Mutating a minibinder against a bacterial DUF4160 domain-containing protein

The binder covered a patch of strands and adjoining loops on its target, a bacterial DUF4160 domain-containing protein. This surface offered a polar, aromatic cluster of histidines and a tyrosine, a hydrophobic stretch of leucines and valine, and a strand carrying arginine, glutamate and another tyrosine. All structures and binding effects described here were computed predictions, presumably reasonable but not measured.

Target sequence: MPAITRFRGLNIGIYTADHRPAHVHVEGAGLLIVFYLNCWTGPVAIRESYGANSKTEKQVANFLNENLQLLCTAWENFHGDPT

Starting binder, 94 residues: MARRSFRERLEELRRLVERLKREGASPGETIYQMVEQGRDIAEDLGRLGAPDGDEILAEIERFEAEVMREEGFDEESIRRRARRLREARRRAAQ

From the binder's second helix, Tyr32 lay against target Tyr15, His25, Leu32 and Val34, while Glu36 paired with target Arg47. The binder's loop residue Phe73 rested on target Gly30, Leu31, Leu32 and Tyr50, and its fourth helix ran along target residues 47 to 51. Each variant was made from the current lead, the best design so far, and its mutations were carried forward only if it ranked higher. Below, residues belong to the binder unless marked as the target's.

The p.Phe73Leu variant showed greatly reduced predicted binding. Phenylalanine had spanned target Gly30, Leu31, Leu32 and Tyr50, and the smaller leucine perhaps could not fill that space. The complex could not be modelled reliably, so the new contacts remained unknown.

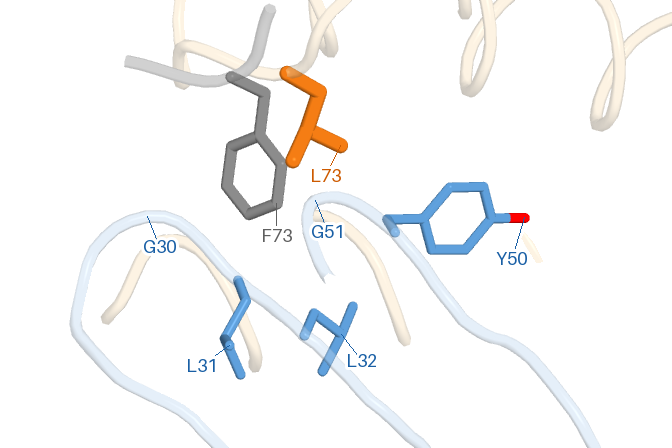
The p.Phe73Leu site, with the old side chain gray, the new one orange, and target Gly30, Leu31, Leu32 and Tyr50 blue. In every panel, a dashed line is a polar contact in that particular model; some don't hold up in repeat predictions, and the text doesn't count them.

Following p.Asp40Asn, the binder was expected to bind less tightly. Asp40, on the second helix, had only grazed target His19, and asparagine made no lasting contact. Gln33 also came off target Tyr15, but the contacts offered little explanation.

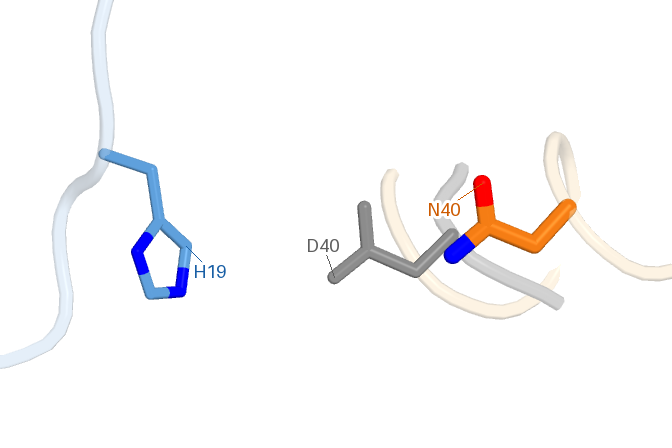
The p.Asp40Asn site beside target His19.

The prediction flagged p.Gln33His/p.Val35Ala/p.Gln37His as probably looser than the current lead. Along the second helix, His33 kept little of glutamine's packing against target Tyr15, and Ala35 no longer reached target Leu32. Position 37 stayed out of contact. Thinner packing was a plausible cause, though no single mutation could be blamed.

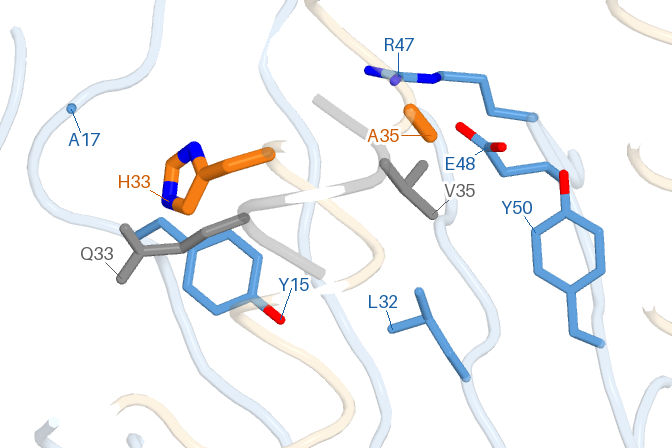
The p.Gln33His and p.Val35Ala sites with target Tyr15, Leu32 and Glu48.

Set against the current lead, p.Arg9Gln was predicted to outperform it, and became the new lead. Neither side chain at this first-helix position engaged the target. Glu29 gained a hydrogen bond to target His25, so any benefit was presumably indirect.

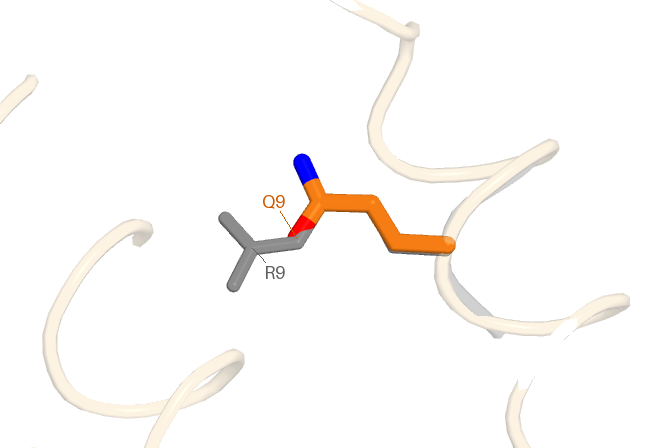
The p.Arg9Gln site, with no target residue close enough to draw.

With p.Gly38Ala, the binder ranked below the current lead in predicted binding. Neither residue at this second-helix position contacted the target. Elsewhere, Ile31 gained contact with target Leu32 as Tyr32 lost it, and Glu29 lost its bond to target His25. In this background, the added methyl group may have shifted how the helix sat.

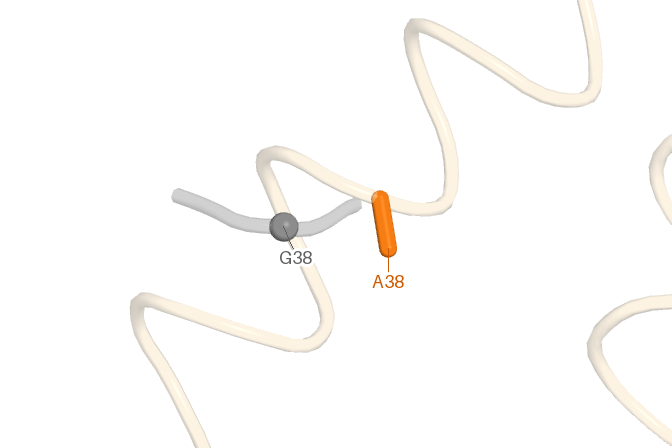
The p.Gly38Ala site, with no target residue within drawing range.

The p.Ser26Asp variant showed reduced binding in the prediction. The loop serine had brushed target Glu27, whereas aspartate made no stable contact, and Glu29 lost its bond to target His25. A new carboxylate near a target glutamate may have been repelled.

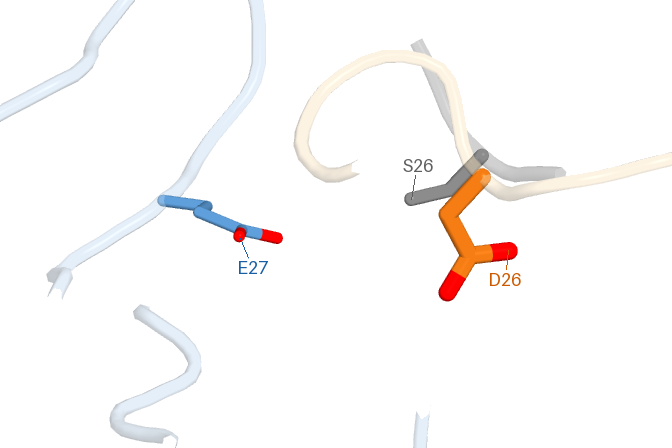
The p.Ser26Asp site beside target Glu27.

Following p.Tyr32Gln/p.Arg39Leu/p.Arg81Val, the binder was expected to bind far less tightly. In the lead, Tyr32 hydrogen-bonded to target Asp18 and His23; glutamine kept only the packing against target Tyr15 and His25. Leu39 gave up arginine's contacts with target Tyr36 and Arg47, and Val81 lost the salt bridge to target Glu48. Any of these losses could have contributed.

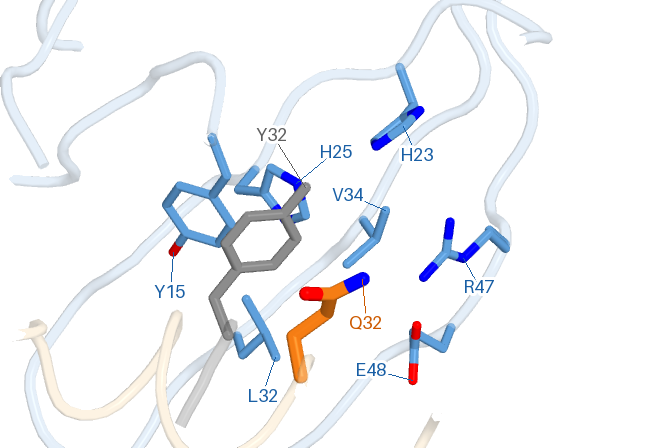
The p.Tyr32Gln site among target Tyr15, His23, His25, Leu32 and Val34.

The prediction marked p.Tyr32Asp/p.Glu36Trp/p.Arg81Lys as probably much looser. Asp32 formed a salt bridge with target Arg47 but lost tyrosine's hydrogen bonds and much of its packing. Trp36 traded a salt bridge for packing against target His19 and Arg47, and Lys81, although still positive, did not pair with target Glu48. The new contacts apparently could not make up for the old.

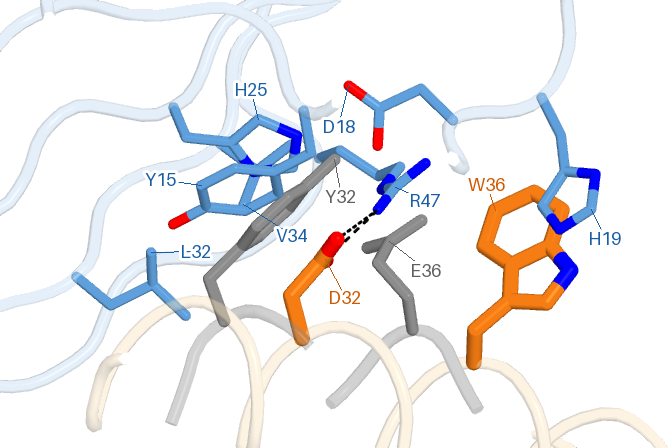
The p.Tyr32Asp and p.Glu36Trp sites with target His19, His25, Val34 and Arg47.

In the computed comparison, p.Asp40Ser underperformed the current lead. The faint contact with target His19 vanished, as did hydrogen bonds from Glu29 and Gln33 to target His25 and Tyr15. Like the asparagine result, this suggested that aspartate mattered beyond its direct contact.

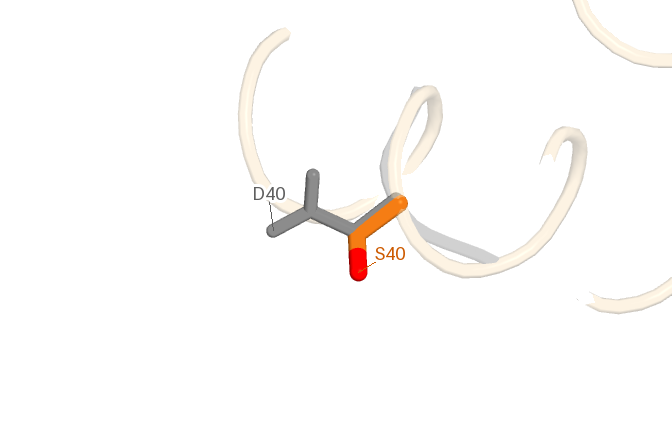
The p.Asp40Ser site, with the old binder laid onto the new pose and no target residue near enough to draw.

With p.Arg81Ser, the design was predicted to rank below the current lead. Serine still touched target Tyr50 from the fourth helix but, being short and neutral, could not pair with target Glu48. This single mutation pointed to a useful role for arginine's salt bridge.

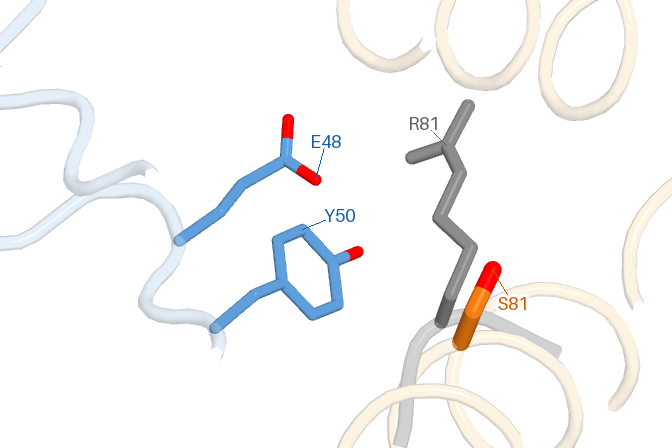
The p.Arg81Ser site with target Glu48 and Tyr50.

The p.Arg39Gln/p.Asp40Asn/p.Arg80His variant showed reduced computed binding. Gln39 lost arginine's hydrogen bond to target Tyr36, and Asn40 lost touch with target His19. His80 stayed against target Tyr50 but dropped the bond to the backbone of target Ser49. Since p.Asp40Asn had already fared worse alone, the cost of replacing the arginines was unclear.

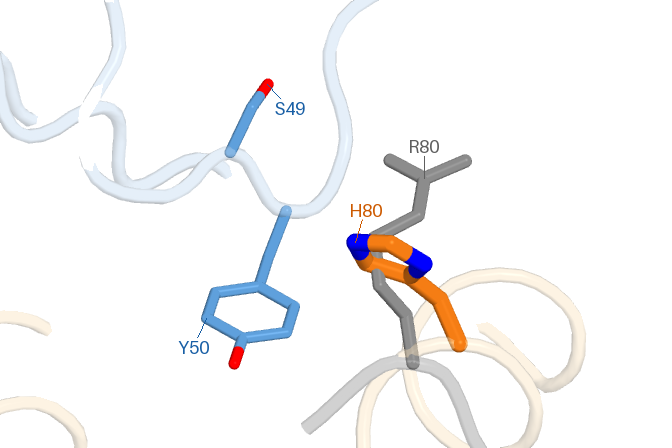
The p.Arg80His site with target Ser49 and Tyr50.

Following p.Tyr32Leu, the binder was expected to hold the target far less tightly. Leucine still lay against target Tyr15, His25 and Val34, but had no hydroxyl to offer target Asp18 and His23. Hydrophobic bulk alone seemed a poor match for this partly polar site.

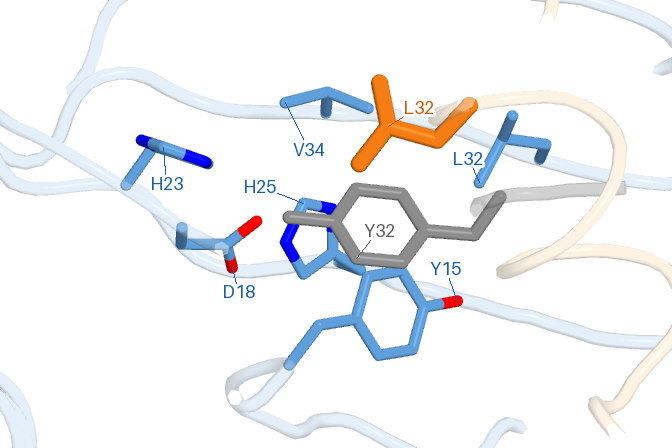
The p.Tyr32Leu site among target Tyr15, Asp18, His23, His25 and Val34.

The prediction flagged p.Arg39Tyr/p.Glu71Leu/p.Arg84Tyr as probably far looser. Tyr39 preserved contacts with target Tyr36 and Arg47, while Leu71, on the third helix, lost a glancing contact with target Gly30. Tyr84 bonded to the backbone of target Ser49 instead of target Arg47. These modest changes hardly explained the drop, though Tyr32 also lost its packing against target Leu32 and Val34.

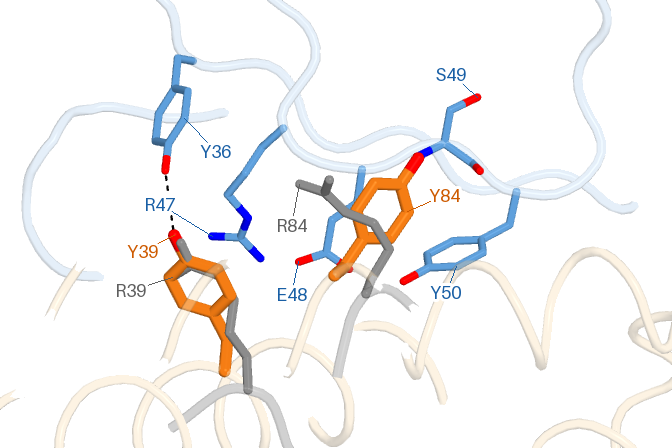
The p.Arg39Tyr and p.Arg84Tyr sites with target Tyr36, Arg47, Glu48, Ser49 and Tyr50.

The set p.Thr30Val/p.Val35Ile/p.Arg84Phe was predicted to outperform the current lead, and replaced it. The larger Ile35 settled against target Leu32, which valine had only skimmed in the previous lead, and Ile31 joined it there. Phe84 kept the packing against target Glu48 but lost arginine's bond to the backbone of target Arg47. Position 30 remained out of contact. Better hydrophobic coverage may have helped, but the credit belonged to the set.

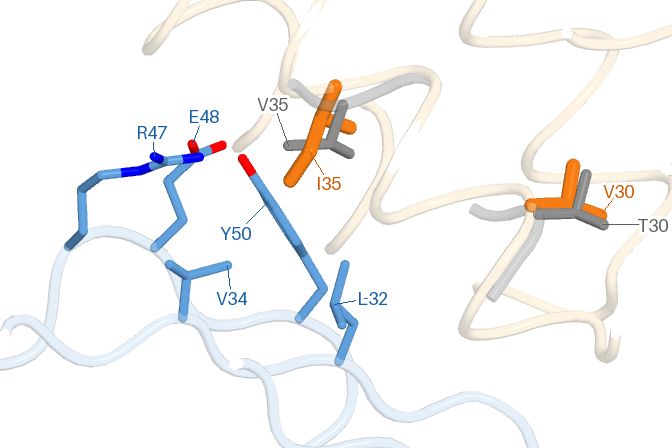
The p.Thr30Val and p.Val35Ile sites with target Leu32, Val34 and Glu48.

With p.Tyr32Leu made in this new lead, the binder ranked far lower in predicted binding. Leucine reached only target His25 and Leu32, and the bonds to target Asp18 and His23 disappeared again. Glu36 picked up contacts with target Tyr15 and His25, apparently without compensating.

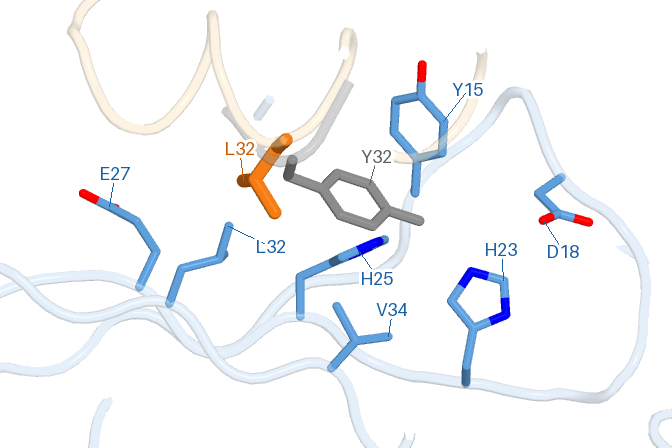
The p.Tyr32Leu site with target Tyr15, Asp18, His23, His25 and Leu32.

The p.Gly38Ala variant, remade in the current lead, showed improved predicted binding and was carried forward. Alanine still made no target contact, but Phe84 gained packing against target Arg47 while Ile35 came off target Leu32. Alanine generally favors a helix more than glycine does, yet that alone could not explain a mutation that had earlier hurt. Its effect seemed to depend on the intervening changes at positions 30, 35 and 84.

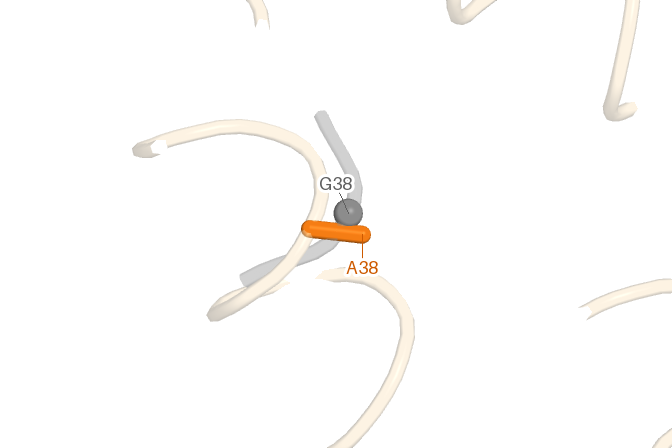
The p.Gly38Ala site, with no target residue close enough to show.

Following p.Phe73Tyr, the binder was expected to bind much less tightly. The ring still met target Gly30 and Tyr50 but no longer target Leu31, and Gln33 lost its bond to target Tyr15. A hydroxyl is costly to bury without a partner; together with the leucine result, this suggested a close fit for an unsubstituted ring.

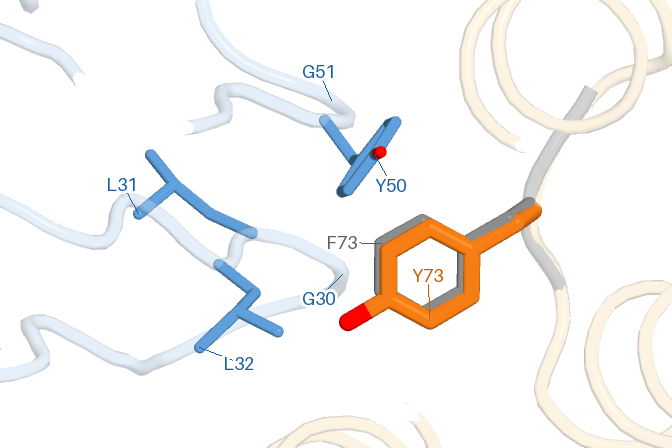
The p.Phe73Tyr site with target Gly30, Leu31, Leu32 and Tyr50.

The prediction marked p.Ile31Val/p.Ser77Ile/p.Phe84Trp as probably far looser. Each position kept its partners: Val31 met target Leu32, Ile77 target Tyr50, and Trp84 target Arg47 and Glu48. However, Tyr32 lost its hold on target Asp18, and Gln33 its bond to target Tyr15. The altered side-chain sizes may have unsettled the second helix.

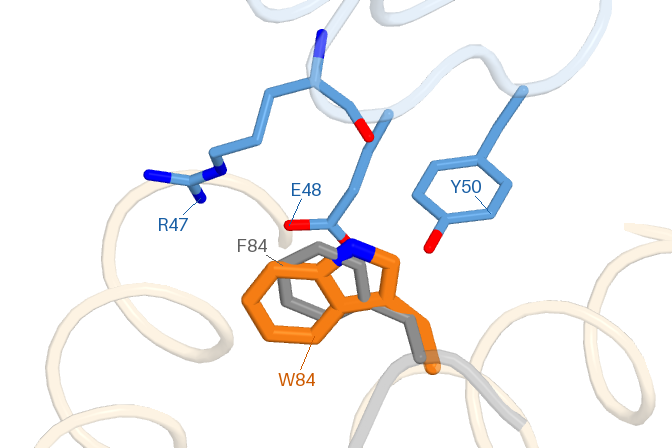
The p.Phe84Trp site with target Arg47, Glu48 and Tyr50.

In the computed comparison, p.Tyr32Phe/p.Asp40Glu/p.Arg80Leu fell far short of the current lead. Phe32 retained most of the ring packing but lost contact with target Asp18 and His23. Glu40 did not touch target His19, and Leu80 exchanged a bond to the backbone of target Ser49 for packing against target Tyr50. The missing hydroxyl was a plausible cause, although this variant did not isolate it.

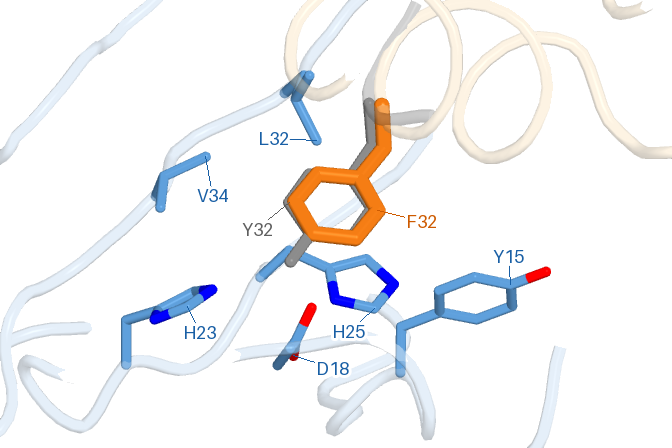
The p.Tyr32Phe site among target Tyr15, Asp18, His23, His25, Leu32 and Val34.

The best design overall carried p.Arg9Gln/p.Thr30Val/p.Val35Ile/p.Gly38Ala/p.Arg84Phe and ranked far above the starting binder in predicted binding, with a confidently modelled interface.

Final binder: MARRSFREQLEELRRLVERLKREGASPGEVIYQMIEQARDIAEDLGRLGAPDGDEILAEIERFEAEVMREEGFDEESIRRRARFLREARRRAAQ

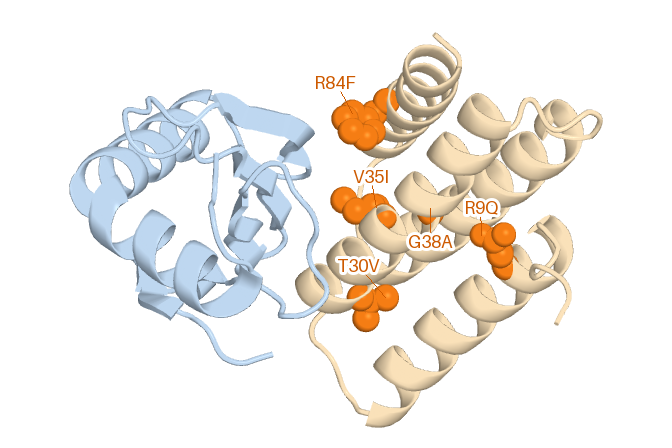
The final complex, with the target pale blue, the binder pale orange and side chains that differ from the start as orange spheres.

For this target, the predictions favored aromatic anchors at binder positions 32 and 73. Position 32 called for tyrosine, with its ring against target Tyr15, His25, Leu32 and Val34 and hydrogen bonds to target Asp18 and His23. Position 73 called for phenylalanine against target Gly30, Leu31 and Tyr50. Every variant that replaced either fared far worse, even when the replacement was chemically similar.

Around these anchors, the predictions favored arginine at 81, paired with target Glu48, aspartate at 40 despite its slight contact, and serine over an acid at 26, near target Glu27. The best design also kept Glu29 and Gln33 bonded to target His25 and Tyr15, Glu36 paired with target Arg47, and Arg80 bonded to the backbone of target Ser49, though none was tested alone. Predicted gains came from Gln9, from the hydrophobic set of Val30, Ile35 and Phe84, and from Ala38 only once that set was present. The predictions thus favored adjusting the packing around the anchors while avoiding changes that stripped away their contacts or the supporting salt bridges.